# Mutations in a minibinder against a putative Deinococcus transcriptional regulator

Target, a putative transcriptional regulator from Deinococcus: MSTTRPECLRIGELAREFHLNPKTIRYYEDIGLLPTPERSKGGFRLYGHADRERLIFINKAKAIGLSLEEIAELLSVRKSGGKPCKHLLGLLDHKVKLLDHQIRTMTEFRHELIRLRDESVIADECDGKICAIVERYEAPRGNDGVSSHERALLNFNRES

Starting binder: NLSKEEIKEEFKILFDSMEELLEQVMELLEDIELTKKEKKIIDEFIDFMEDQMFEFESEEQLQELMRKNKDAQDFYEMVKEKKEELNQ

All structures and outcomes reported here were computed, and none was tested experimentally.

## Phe15Tyr

With tyrosine in place of Phe15 in the binder's first helix, the complex was predicted to be more stable than that of the starting design, the initial reference. Phe15 had made no consistent target contact, and the tyrosine only grazed the target's Phe44, while binder Glu57 lost its salt bridge to target Arg16. These contacts did not readily explain the gain. The mutant became the reference.

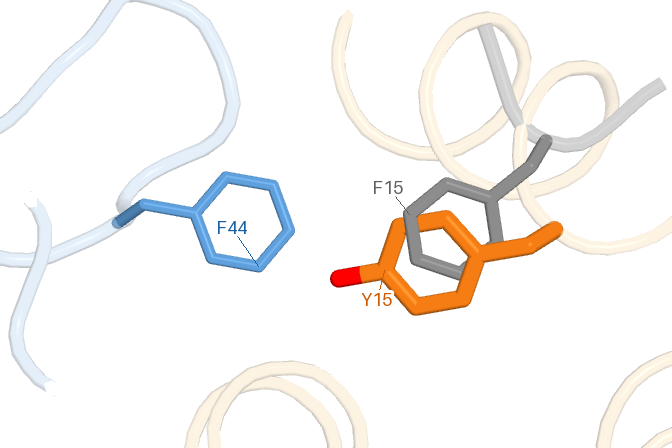
Tyrosine (orange) in place of binder Phe15 (gray) near target Phe44 (blue), with the old binder overlaid on the new pose. Only one of the repeated predictions is pictured each time, with dashes for its possible hydrogen bonds; the text follows the consensus of the predictions, so the two can differ.

## Glu23Lys, Ile46Phe and Phe54Pro

The model suggested that lysine in place of Glu23, phenylalanine in place of Ile46 and proline in place of Phe54 left affinity lower than before. Lys23 still lay against the target's Lys41, now pairing like charges. In the second helix, Phe46 added target Gly42 to the isoleucine's contacts with Gly43 and Phe44. Pro54 only brushed target Gly12 and Arg16, whereas the phenylalanine had rested against Arg16. Charge repulsion, lost packing or helix distortion by proline could each have contributed. The reference was unchanged.

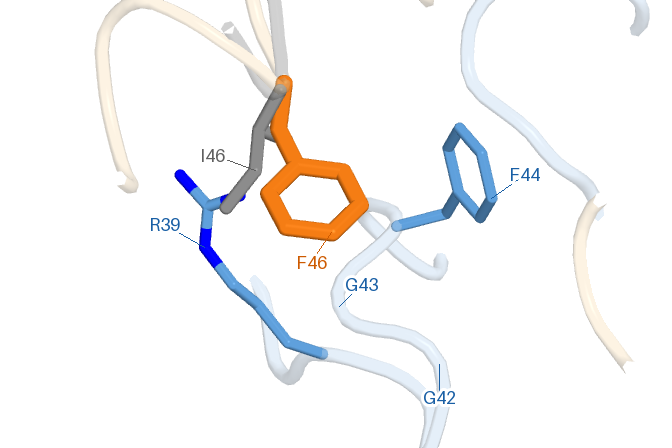
Phenylalanine in place of binder Ile46, with target Arg39, Gly42, Gly43 and Phe44.

## Leu22Met and Glu50Gln

The predicted binding verdict for methionine in place of Leu22 with glutamine in place of Glu50 was much worse. The mutant could not be placed reliably on the target. In the reference, Leu22 in the first helix had contacted target Gly42 and Phe44. Glu50, in the second, had packed against target Ile11, Phe44 and Arg45, formed salt bridges with Arg26 and Arg45, and hydrogen-bonded to the Arg45 backbone. Losing its charge was a plausible cause, although this mutant could not separate the two changes. Neither was adopted here.

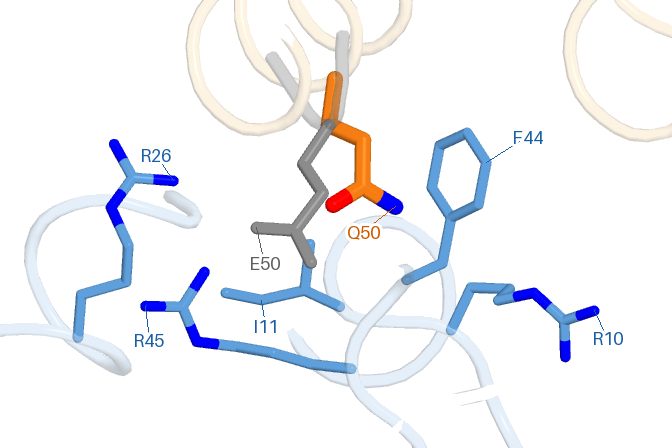
Glutamine in place of binder Glu50, with target Arg10, Ile11, Arg26, Phe44 and Arg45.

## Leu22Val, Met49Ile and Phe54Tyr

When the binder acquired valine in place of Leu22, isoleucine in place of Met49 and tyrosine in place of Phe54, the modelled complex was less stable. The shorter Val22 kept target Phe44 but lost Gly42, and Ile49 met Phe44 as the methionine had. Tyr54 extended its packing from target Arg16 to Ala15, Leu20, Asn21 and Pro22, and hydrogen-bonded to the Leu20 backbone. Valine and isoleucine branch close to the backbone and suit helices less well, which may have outweighed that broader contact. The reference was retained.

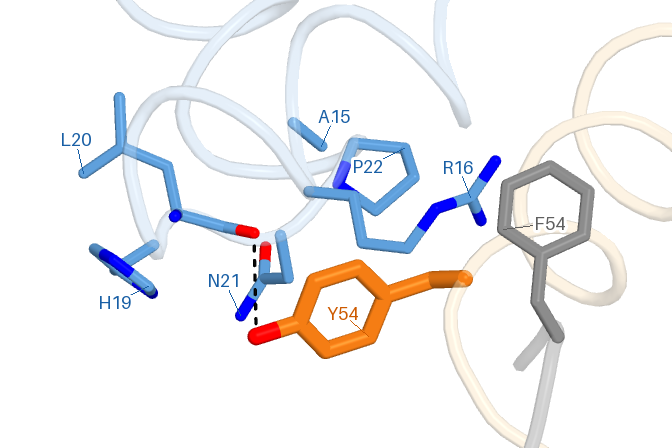
Tyrosine in place of binder Phe54 near target Ala15, Arg16, Leu20, Asn21 and Pro22, with the old binder overlaid on the new pose.

## Leu22Phe

Phenylalanine in place of Leu22 lowered the predicted affinity. The ring contacted target Gly42 and Phe44, just as the leucine had, so the contacts offered no explanation. A bulky, rigid side chain may have fitted less comfortably against this target loop. The mutation was discarded.

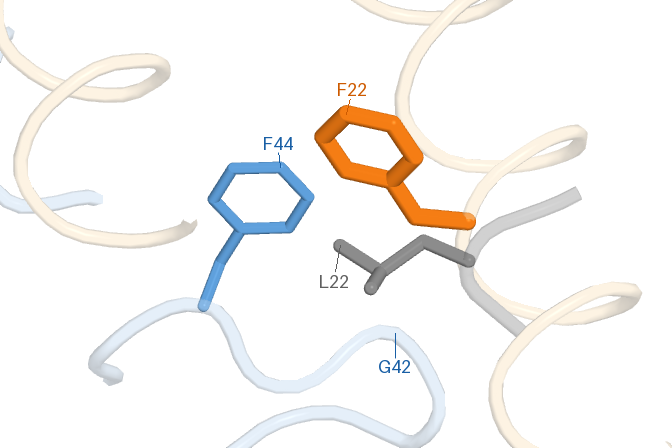
Phenylalanine in place of binder Leu22, beside target Gly42 and Phe44.

## Glu50Gln

For glutamine in place of Glu50 alone, the computed verdict on binding was much worse. Again no reliable binding arrangement emerged, so this mutation was sufficient to reproduce the earlier double mutant's loss. Glutamine is close to glutamate in size and can form hydrogen bonds, but it cannot make salt bridges with the target's Arg26 and Arg45. The negative charge therefore appeared central to the interface, and Glu50 was kept.

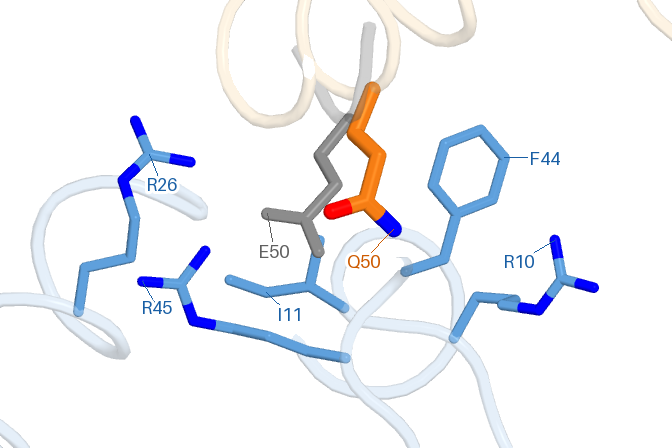
Glutamine in place of binder Glu50, shown with target Arg26 and Arg45 and the nearby Arg10, Ile11 and Phe44.

## Leu22Met and Asp47Asn

Given methionine in place of Leu22 and asparagine in place of Asp47, the binder was expected to form a more stable complex. Met22 retained target Phe44 but not Gly42. In the second helix, Asn47 still lay against target Arg26, and a hydrogen bond to Arg45 replaced the aspartate's salt bridges to both arginines. This charge was evidently dispensable, perhaps because binder Glu50 already paired with the same residues. The gain could not be assigned to either mutation, and both entered the reference.

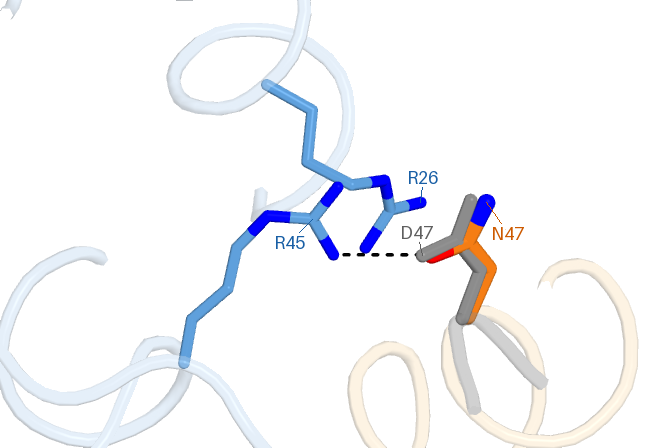
Asparagine in place of binder Asp47, with target Arg26 and Arg45.

## Phe11Tyr

The model suggested that tyrosine in place of Phe11 left affinity about where it was. Neither ring made a persistent target contact from this site in the first helix, so the added hydroxyl apparently had no target partner. The reference stayed the same.

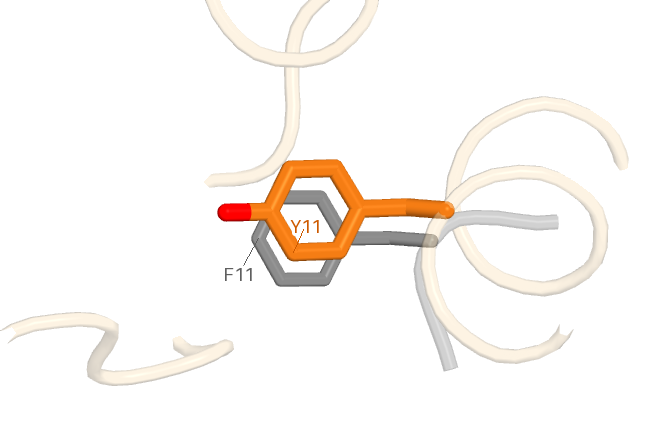
Tyrosine in place of binder Phe11, with no target residue near enough to be drawn.

## Lys12Asn

With asparagine in place of Lys12, predicted binding worsened. Neither residue consistently touched the target, and the only contact change, added packing of binder Glu50 against target Phe44, did not explain the result. Asparagine favors helices less than lysine does and may have weakened the first helix. Lys12 was retained.

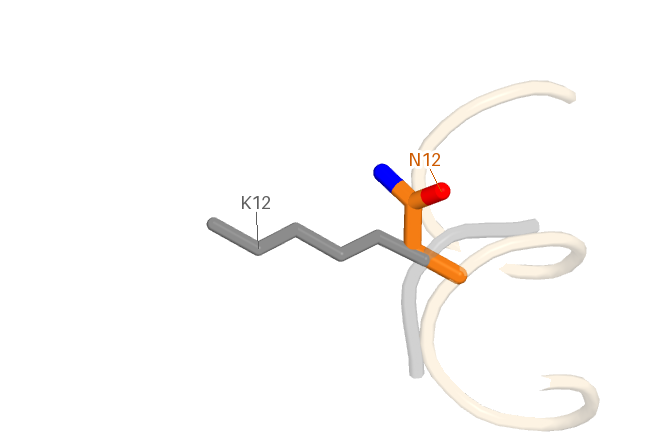
Asparagine in place of binder Lys12, with no target residue within drawing range.

## Ile7Arg and Phe11Tyr

When the binder carried arginine in place of Ile7 and tyrosine in place of Phe11, the modelled complex was about as stable as before. Both first-helix positions lacked lasting target contacts before and after mutation, consistent with their tolerating the change. Neither mutation was carried forward from this mutant.

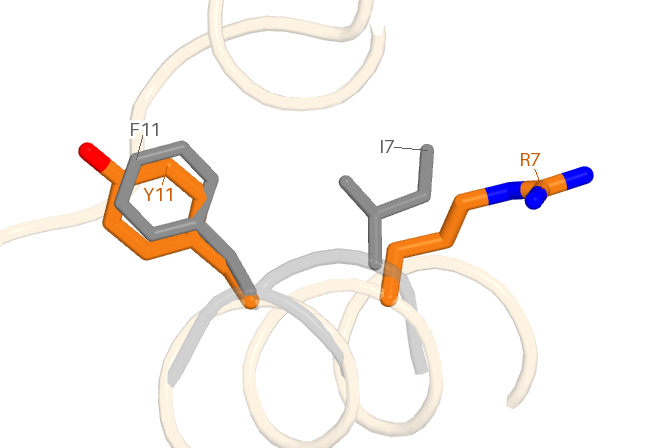
Arginine in place of binder Ile7 and tyrosine in place of Phe11, with no target residue close enough to appear.

## Ile7Arg, Phe11Tyr and Lys83Arg

Arginine in place of Ile7, tyrosine in place of Phe11 and arginine in place of Lys83 left the computed affinity essentially unchanged. Positions 7 and 83, the latter in the fourth helix, still made no regular target contact, while Tyr11 now grazed target Gly12, Glu13 and Arg16. Binder Tyr15 gained packing against target Arg10. Binder Glu19 gave up its salt bridge with target Arg10 and its contact with Phe44 for hydrogen bonds to Ser40 and the Gly42 backbone. These exchanges may have offset one another, and the reference stood.

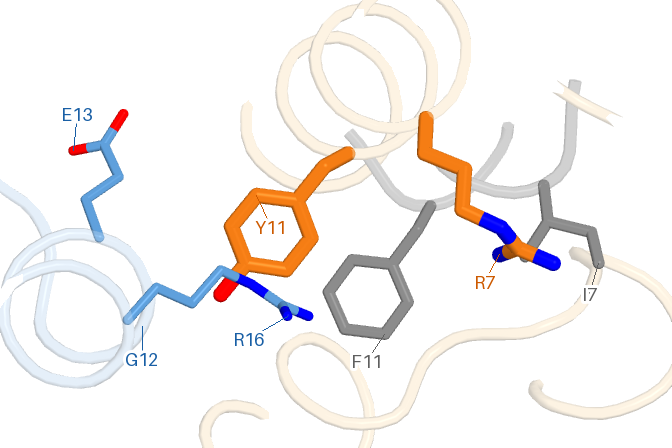
Tyrosine in place of binder Phe11 and arginine in place of Ile7, with target Gly12, Glu13 and Arg16 and the old binder overlaid on the new pose.

## Glu19Lys, Glu27Pro and Met49Ile

The predicted verdict for lysine in place of Glu19, proline in place of Glu27 and isoleucine in place of Met49 was a sharp decline in binding. The model found no dependable position for the binder. Glu19 had formed a salt bridge with target Arg10 and, like Met49, had contacted Phe44, whereas Glu27 had no regular target partner. Lysine could have repelled Arg10, and proline could have disrupted the first helix, but neither effect was isolated. The mutant was set aside.

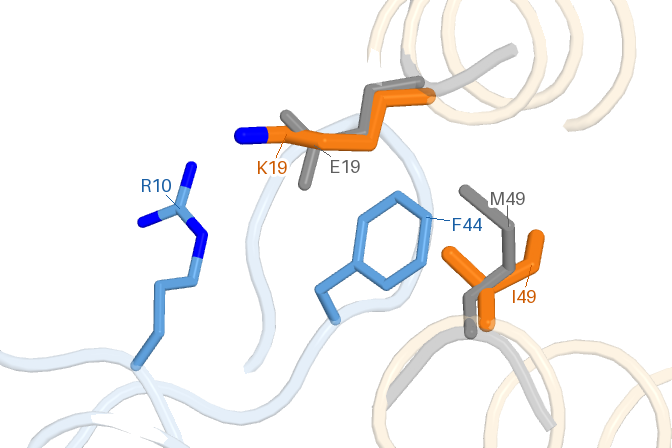
Lysine in place of binder Glu19 and isoleucine in place of Met49, with target Arg10 and Phe44.

## Met26Tyr, Glu50Val and Asp51Glu

With tyrosine in place of Met26, valine in place of Glu50 and glutamate in place of Asp51, the complex was predicted to be far less stable. Its geometry was too uncertain to assign new contacts. Met26 had rested on target Gly42, and Asp51 had formed salt bridges with target Lys23 and Arg26. Valine, like glutamine earlier, removed the charge that paired position 50 with target Arg26 and Arg45. That loss may have sufficed, leaving the other mutations' effects unknown. The reference was kept.

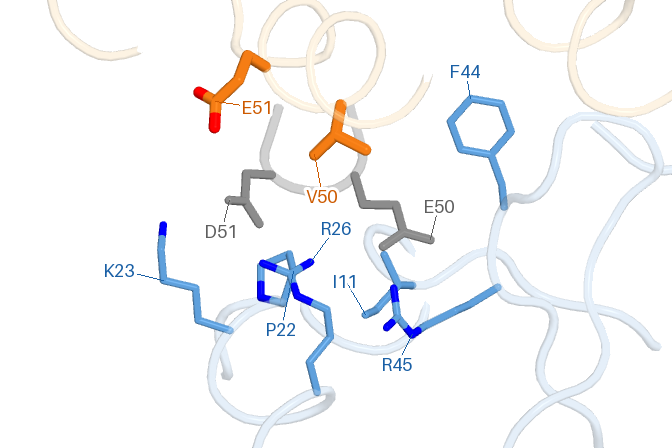
Valine in place of binder Glu50 and glutamate in place of Asp51 near target Lys23, Arg26 and Arg45, with the mutant overlaid on the reference pose.

## Glu19Gln, Ile46Ala and Met53Asp

The model suggested that glutamine in place of Glu19, alanine in place of Ile46 and aspartate in place of Met53 left affinity far lower than before. Gln19 kept target Phe44 but lost the salt bridge to Arg10, and the small Ala46 kept Phe44 but lost Gly43. Met53, in the second helix, had packed against target Pro22 and made a backbone hydrogen bond to Arg16, whereas Asp53 had no stable contact. A new salt bridge from binder Asp43 to target Arg39 did not compensate. Reduced nonpolar packing probably contributed, although the mutations were not separated. None was adopted.

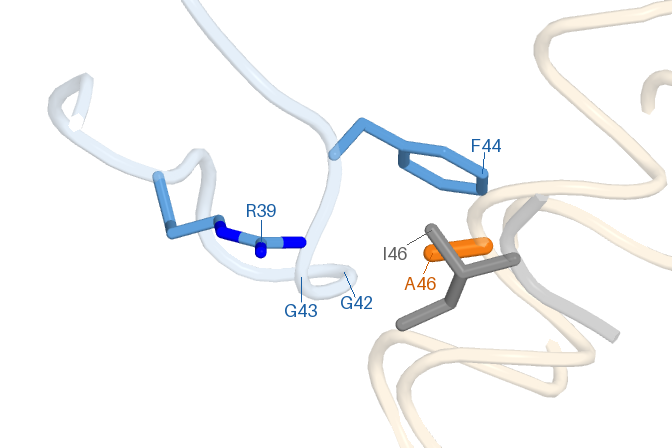
Alanine in place of binder Ile46, with target Arg39, Gly42, Gly43 and Phe44.

## Phe11Tyr, Ile32Ala and Met49Leu

For tyrosine in place of Phe11, alanine in place of Ile32 and leucine in place of Met49, predicted binding improved. Tyr11 now settled against target Arg10, Gly12 and Glu13 and hydrogen-bonded to the Gly12 backbone. Position 32, in a binder loop, remained without consistent target contact, and Leu49 preserved the packing against target Phe44. Binder Ile7 gained contact with target Arg16, and Tyr15 with Arg10 and Phe44, while binder Glu19 lost its salt bridge to Arg10. Because Tyr11 alone had made little difference, the gain appeared to need at least one accompanying mutation, perhaps to bring the first helix into closer contact. This mutant became the reference.

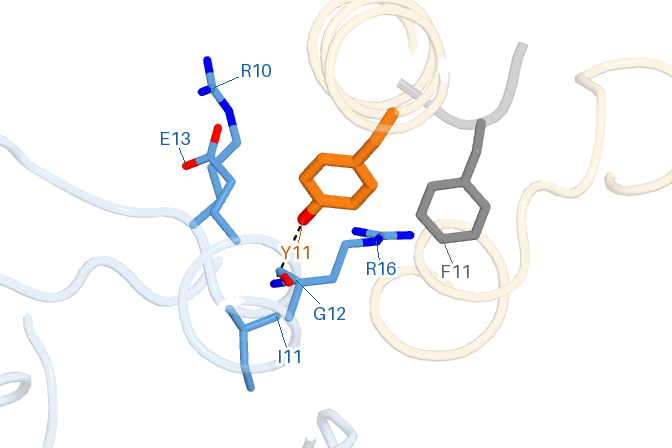
Tyrosine in place of binder Phe11 near target Arg10, Ile11, Gly12, Glu13 and Arg16, with the old binder overlaid on the new pose.

## Final design and interface preferences

The last mutant was the best overall, with a confidently modelled interface and predicted binding far better than that of the starting design. It carried Tyr11, Tyr15, Met22, Ala32, Asn47 and Leu49.

Final binder: NLSKEEIKEEYKILYDSMEELMEQVMELLEDAELTKKEKKIIDEFINFLEDQMFEFESEEQLQELMRKNKDAQDFYEMVKEKKEELNQ

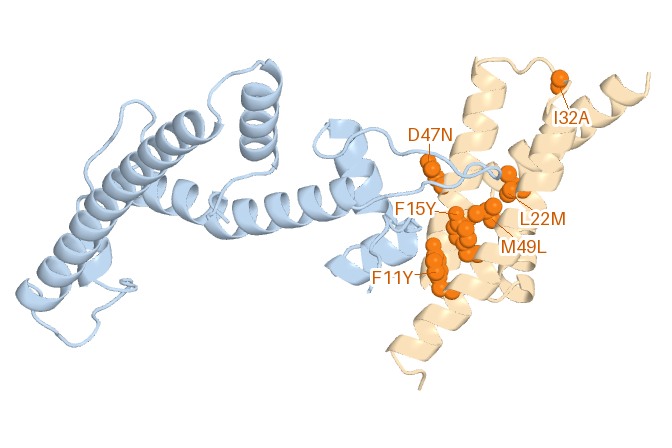
The final complex, with the target in pale blue, the binder in pale orange and side chains that differ from the start as orange spheres.

The predictions most clearly favored glutamate at binder position 50, paired with target Arg26 and Arg45. Binder Asp51, Asp16 and Asp43 also met this basic surface, at target Lys23 and Arg26, Arg10, and Arg39, respectively. Neutral asparagine was acceptable at position 47.

Around the target's Gly42, Gly43 and Phe44, the favored design placed nonpolar side chains: binder Met22, Met26, Ile46, Leu49 and Met53. Binder Glu19 hydrogen-bonded to the same loop, and Phe54 covered the target patch around Arg16 and Pro22. Tyrosine was favored at position 15 near target Arg10 and Phe44, and at position 11 near Gly12 only in combination.

The predictions argued against removing the charge at binder position 50, and against phenylalanine at 22 or asparagine at 12. Less certainly, since they appeared only in combinations, they disfavored prolines within helices, lysines facing the target's basic residues, valine at 22, isoleucine at 49, and small or charged replacements at 46 and 53.